The site on this STAS domain-containing protein posed a mixed chemical problem. Its helices expose small and medium hydrophobic side chains right beside several arginines, so a nanobody has to cover a greasy surface without stranding the charges around it. Nothing here rests on measured binding: all structures and effects were predicted.

Target sequence: MVDRSNHTTIRFSGSVTFSQVEDAYDRLRDALFGQASVAVDCDQLAETDLGFVQTLIAARVSARRRDVAFSLKQPLAEPLLDVLRRGGFLNDPQHADFWTGGV

Starting nanobody, numbered like the target sequentially along the chain rather than by an antibody scheme: EVKLVESGGGLVQPGGSLRLSCAASGSISSFLAVGWYRQTPGKQRDLVADIFNPSLTDYGDSVKGRFTISRDNTKNTVYLQMNSLKPEDTAVYYCYGLRLSLREYWGQGTQVTVSS

Structure prediction before any mutation:
């Protein structure tokens, strides 16, 4: 039986870079409507860049505005971790819990 | 330090249009997001529209279809085209910028009044 909390998981795979960010954000924004929580699964992600990182932050901001729990399924895929490390995002206390799941 | 300065507010009749501009004292191309919020007395600021880099737009439900946000990175300016204005759109409109560090920048606001 589906629980009444309305959870959903949005999966990204393959290449999600600058040219795909509009579609990626649309999927995330639409998933926030009518949900208590949304999780993002990037286990199959092979290639990404700063555009997707910014998209995830945008979705986090949008979720907070709508009181929707928004999280990333751990562990993060290496392509995403690589972008986060190079950009210094893992050291930013404002974002650190979001990227690491609180660990 | 970036300053944001709004202009283009004023008094307009219902059904009319206004275009707001927000000039930044520095580059807006490095912002994660730029956009507009509005506030009526006694209420929290509400999202009107914003653009997340590179071109991801979001609109408040009450303005979707009537307002259009845009930006010109070469002029360091953010615009809000407001069409089909209603009395409910009366508010102080604030330009807003968000850095990747989540540091927020706010303008001083411009008054928009929609009244016959």
């Amino acid at each position: 039986m589906v629980d009444r909390s309305n959870h959903t998981t949005i999966r990204f795979s393959g290449s999600v870079t600058f040219s795909q960010v509009e579609d990626a954000y649309d999927r995330l924004r639409d998933a926030l409507f009518g949900q208590a929580s949304v999780a993002v699964d990037c286990d199959q992600l092979a290639e990404t860049d700063l555009g997707f990182v910014q998209t995830l932050i945008a979705a986090r901001v949008s979720a907070r505005r709508r009181d929707v729990a928004f999280s990333l399924k751990q562990p993060l895929a290496e392509p995403l971790l690589d972008v986060l490390r190079r950009g210094g995002f893992l050291n930013d206390p404002q974002h650190a819990d979001f990227w690491t799941g609180g660990v | 330090e970036v300053k944001l300065v709004e202009s283009g507010g004023g008094l307009v009749q219902p059904g009319g249009s206004l275009r707001l501009s927000c000039a930044a004292s520095g580059s807006i191309s490095s912002f994660l997001a730029v956009g507009w919020y509005r506030q009526t007395p006694g209420k929290q600021r509400d999202l009107v529209a914003d653009i997340f880099n590179p071109s991801l737009t979001d609109y408040g439900d009450s303005v979707k279809g009537r307002f259009t946000i845009s930006r010109d990175n070469t002029k360091n300016t953010v615009y809000l085209q407001m069409n089909s204005l209603k009395p409910e759109d009366t508010a102080v409109y604030y330009c807003y910028g968000l850095r990747l560090s989540l540091r927020e920048y706010w303008g001083q606001g411009t008054q928009v009044t929609v009244s016959s």

## Design 1: positions 53, 99 and 101

The binder's first substitutions were N to F at position 53 in CDR2, and R to G at position 99 and S to N at position 101 in CDR3. N53 had grazed target Q54, S101 had grazed target D92 and Q94, and R99 had no stable partner. Predicted affinity turned out lower, so the starting sequence remained the current lead. No reliable binding mode emerged to show which change was responsible.

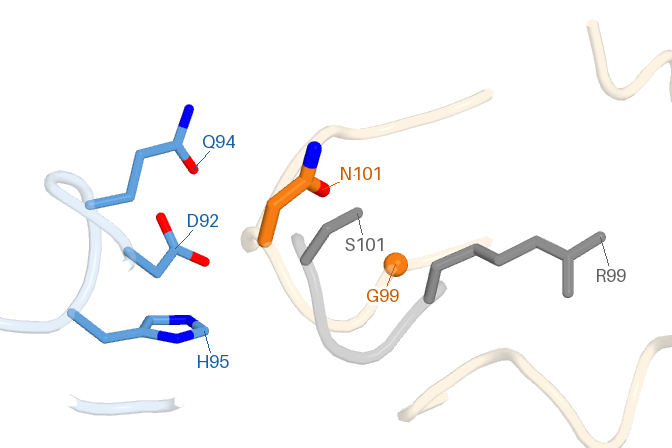
S to N at position 101 and R to G at position 99 near target D92, Q94 and H95, with old side chains gray, new ones orange and target residues blue. Here and below, any dashes link polar atoms that lie close in one sampled model; the discussion ignores those that don't recur across predictions.

## Design 2: position 32

L to Y at position 32 replaced a CDR1 leucine that lay against target Q54 and I57. In the prediction it came out behind the current lead. The binder could not be placed with confidence; perhaps tyrosine's hydroxyl was hard to accommodate on this largely nonpolar patch.

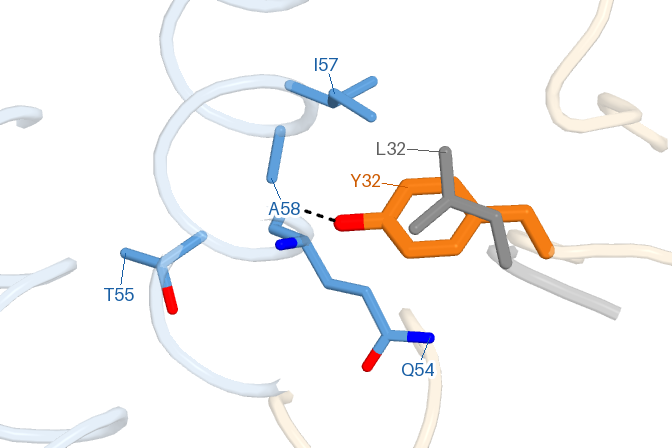
L to Y at position 32, with target Q54, T55, I57 and A58.

## Design 3: position 52

For F to L at position 52, which removed a CDR2 ring resting on target A58 and V61, computed binding was lower. The complex was left poorly defined. Such small target side chains probably leave a shallow surface that a broad ring covers better than leucine.

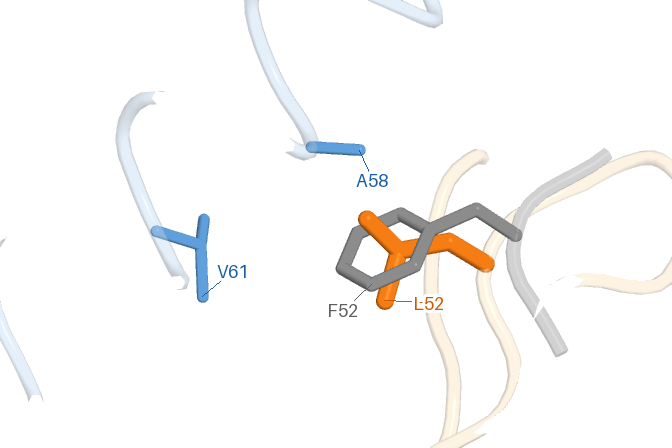
F to L at position 52, with target A58 and V61.

## Design 4: positions 52 and 57

F to V at position 52 came with T to E at position 57. F52 had covered target A58 and V61, while T57 made a backbone hydrogen bond to target R29. This binder was a weaker predicted hit than the current lead, with no dependable orientation. Losing the ring was a plausible cause, though the glutamate's effect was not isolated.

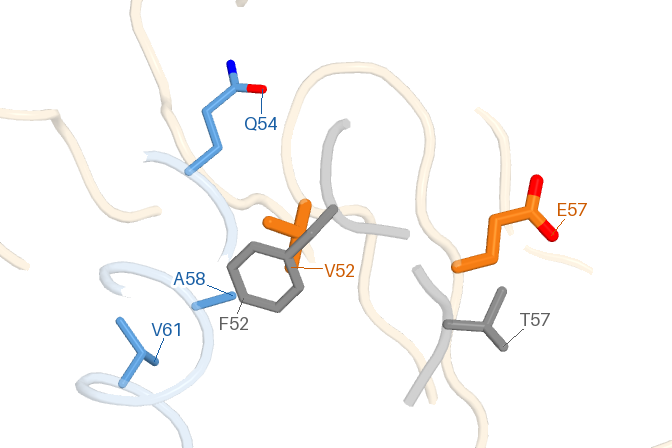
F to V at position 52 and T to E at position 57, with target Q54, A58 and V61.

## Design 5: positions 32, 54 and 57

This design combined L to F at position 32, P to L at position 54 and T to I at position 57. L32 had contacted target Q54 and I57; in CDR2, P54 had met target F18 and V21, and T57 had bonded to target R29. Predicted affinity turned out far higher, and all three were carried forward.

F32 added target A58 to the old contacts, L54 added target G51, and binder I57 kept the backbone bond. Binder L100 moved from target F89 to target I57, and binder D58 settled against target R29, although binder K64 also brought a like charge near that arginine. Fuller hydrophobic coverage probably helped, but no single substitution could be credited.

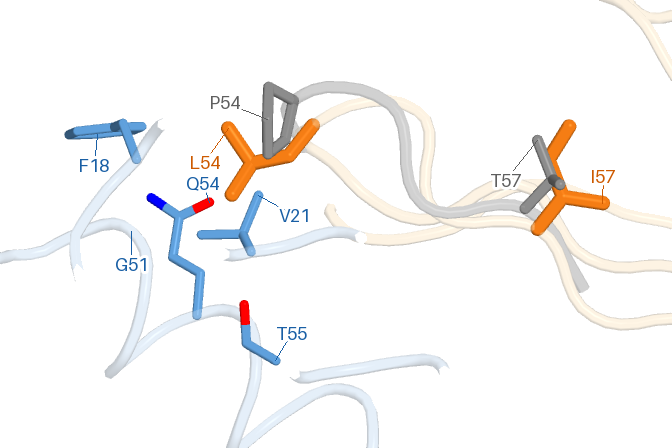
P to L at position 54 and T to I at position 57, with target F18, V21 and G51.

## Design 6: positions 53 and 99

N to T at position 53 and R to L at position 99 changed a residue that skimmed target Q54 and another without a steady contact. The pair came out far ahead in the prediction and became the current lead.

Neither position gained contacts, but binder E104 formed a salt bridge with target R65, and binder L100 leaned on target H95. Removing a positive charge near an arginine-rich surface may have helped, though the local contacts did not explain the gain.

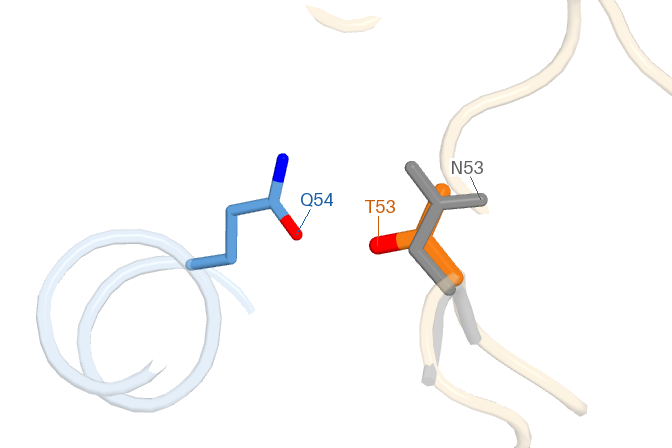
N to T at position 53, with target Q54.

## Design 7: position 96

For Y to Q at position 96, where a CDR3 tyrosine had lain against target R65, modelled binding was higher, making this the current lead. Q96 hydrogen-bonded to that arginine, while binder L100 lost its packing against target H95. An amide oxygen readily accepts a hydrogen bond from guanidinium, which probably suited this spot better than a bulky ring.

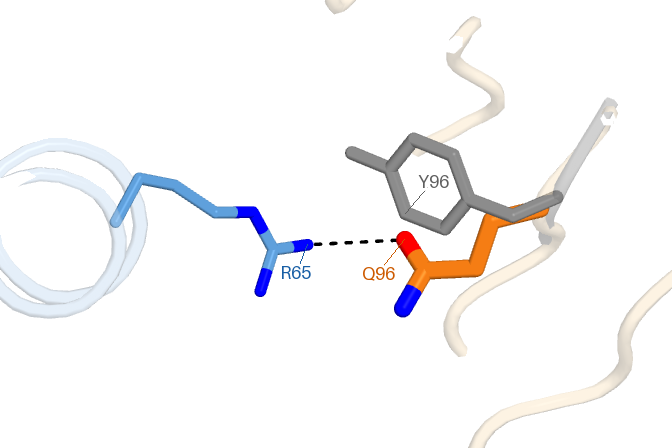
Y to Q at position 96, with target R65.

## Design 8: position 52

F to I at position 52 replaced the ring over target A58 and V61. The binder was a much weaker predicted hit than the current lead and had no convincing placement. Hydrophobicity alone seemed insufficient, presumably because a branched chain cannot reproduce a flat face.

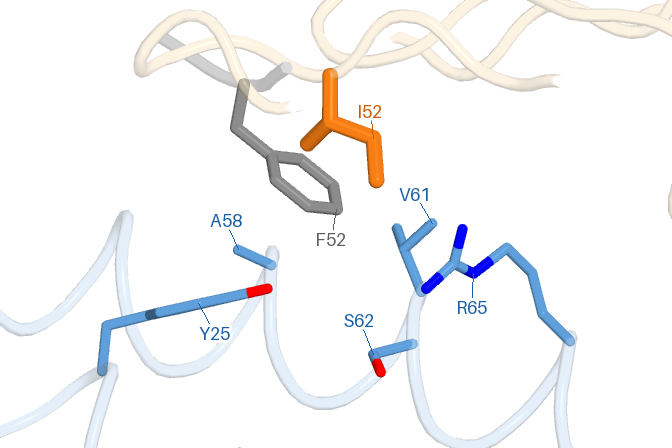
F to I at position 52, with target Y25, A58, V61, S62 and R65.

## Design 9: position 56

L to V at position 56 shortened a CDR2 side chain nestled among target V21, E22, Y25 and T55. Computed affinity turned out lower than the current lead's. Valine retained only target Y25, and binder L54 lost target G51. The shorter chain apparently could not span the gap between the helices.

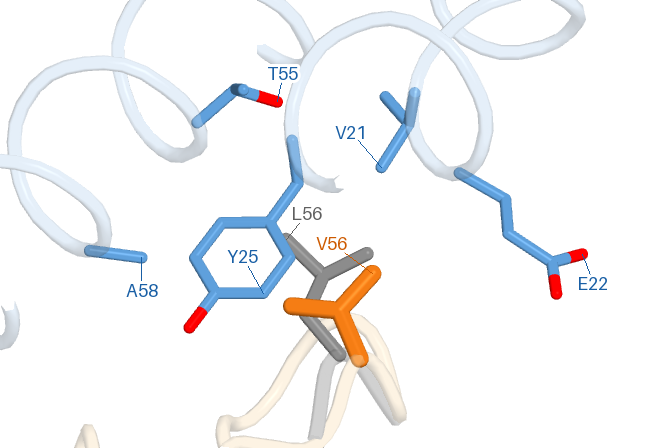
L to V at position 56, with target V21, E22, Y25 and T55.

## Design 10: position 56

L to I at position 56 put an isomer into the same hollow of target V21, E22, Y25 and T55. It was predicted to fall far behind the current lead. Isoleucine traded target E22 for A58, while target R29 lost both its backbone bond with binder I57 and its packing with binder D58. Branching close to the backbone may have displaced these neighbours.

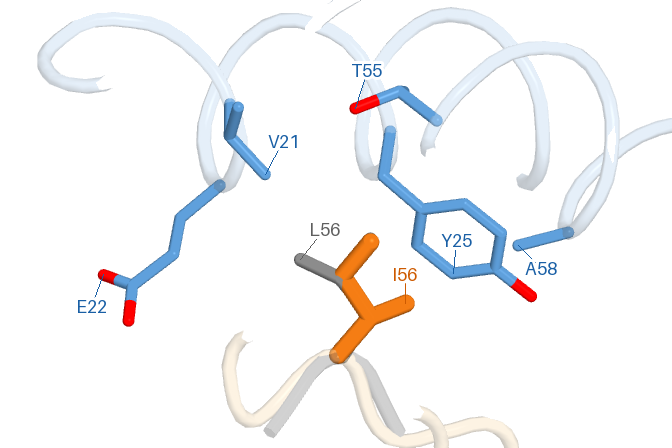
L to I at position 56, with target V21, E22, Y25, T55 and A58.

## Design 11: positions 32, 53 and 102

Here F to L at position 32 joined T to L at position 53 and, in CDR3, L to F at position 102. On the target, F32 had covered Q54, I57 and A58, T53 had brushed Q54, and L102 had met H95. Predicted binding was far lower than for the current lead.

L32 kept only target I57, L53 stayed peripheral, and F102 added target R60, V61 and R64. Binder Y37 lost its packing on target R65, and binder Y59 its backbone bond to target R66. The new ring's contacts apparently did not offset the losses, though the substitutions could not be separated.

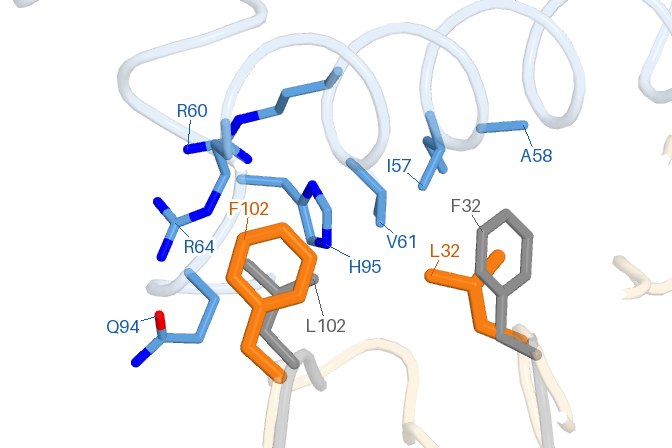
L to F at position 102 and F to L at position 32, with target I57, A58, R60, V61, R64 and H95.

## Design 12: position 52

F to L at position 52 was now made in the current lead, again replacing the ring on target A58 and V61. This gave a much weaker predicted hit, without a well-defined complex. The intervening changes had seemingly not made the ring dispensable.

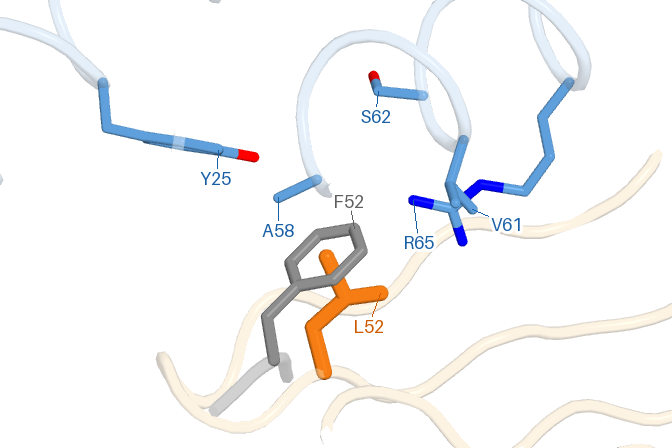
F to L at position 52, with target Y25, A58, V61, S62 and R65.

## Design 13: positions 32, 57 and 101

F to Y at position 32 came with I to M at position 57 and S to Y at position 101. The old residues had, respectively, covered target Q54, I57 and A58, made a backbone bond to target R29, and grazed target Q94. Modelled affinity turned out far below the current lead's.

Y32 hydrogen-bonded to the backbone of target Q54 and A58 and still packed on target I57 and A58; the other two kept their contacts. Binder E104 gained a salt bridge to target R64, but binder L47, Y59 and L100 lost contacts with target R65, R66 and I57, respectively. Accommodating the hydroxyl may have shifted the binder, although the other changes could have contributed.

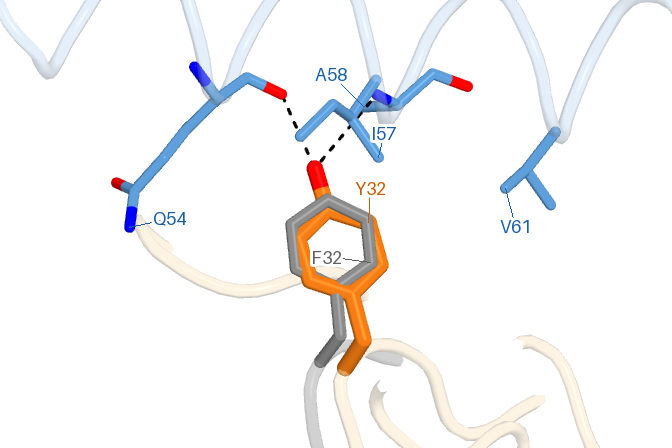
F to Y at position 32, with target Q54, I57, A58 and V61.

## Design 14: positions 56 and 98

L to I at position 56 was paired with L to I at position 98. L56 had sat among target V21, E22, Y25 and T55, and L98, in CDR3, against target V61. The prediction put the pair far behind the current lead.

I56 held only target V21 and Y25, and I98 had no lasting contact. Binder D58 gained a hydrogen bond to target Y25, but the backbone bonds to target R29 and R66 disappeared. Since I56 alone had been costly, the share due to I98 was unclear.

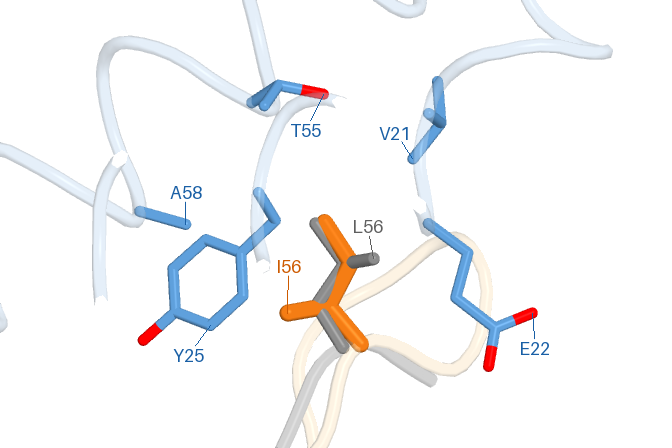
L to I at position 56, with target V21, E22, Y25 and T55.

## Design 15: position 32

For F to S at position 32, which removed the ring from target Q54, I57 and A58, computed binding was far lower than for the current lead. Serine made no stable contact, binder Y59 lost its bond to target R66, and binder L102 left target H95. The ring probably helped seat the wider interface.

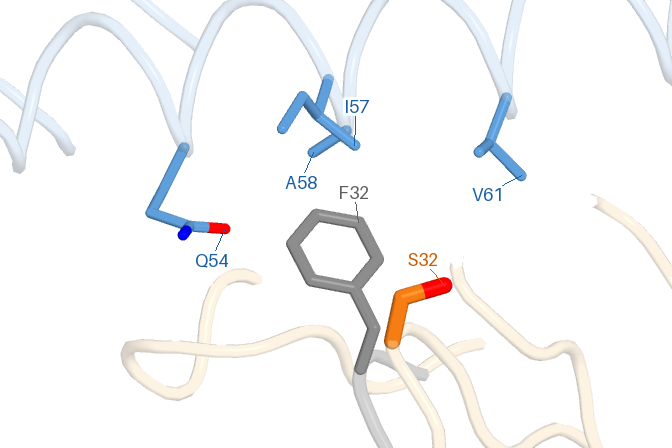
F to S at position 32, with target Q54, I57, A58 and V61.

## Design 16: position 56

L to A at position 56 trimmed the side chain contacting target V21, E22, Y25 and T55. This binder was a much weaker predicted hit than the current lead. Alanine reached only target Y25, and binder L47 came away from target R65. A methyl group presumably left the hollow mostly empty.

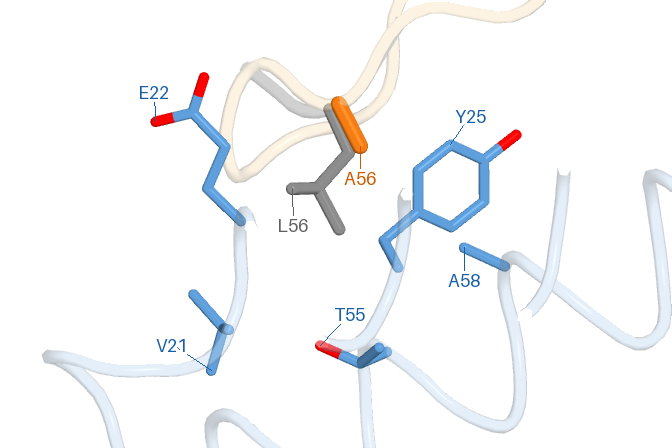
L to A at position 56, with target V21, E22, Y25 and T55.

## What the target favored

The best overall was design 7, predicted to bind far better than the start, with a confidently modelled interface. It carried F32, T53, L54, I57, Q96 and L99.

Final sequence: EVKLVESGGGLVQPGGSLRLSCAASGSISSFFAVGWYRQTPGKQRDLVADIFTLSLIDYGDSVKGRFTISRDNTKNTVYLQMNSLKPEDTAVYYCQGLLLSLREYWGQGTQVTVSS

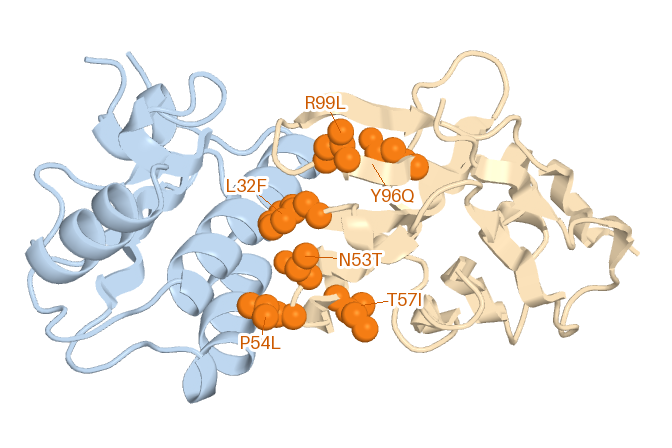
The final complex, with the target pale blue, the binder pale orange and side chains that differ from the start as orange spheres.

The predictions favored a closely fitted hydrophobic centre: phenylalanines at binder positions 32 and 52 along the target helix from Q54 to V61, and leucines at 54 and 56 against target F18, V21 and Y25. Binder L98, L100 and L102 extended this cover over target V61, I57 and H95. Binder F32, L54 and I57 arrived together, as did T53 and L99, so their individual gains remained uncertain.

Around that centre, the predictions favored polar partners for the arginines: binder Y37, D50 and Q96 for target R65, binder D58 for target R66, and backbone bonds from binder positions 57 and 59 to target R29 and R66. They disfavored aliphatic replacements at binder position 52, shorter or beta-branched residues at 56, and serine or tyrosine at 32.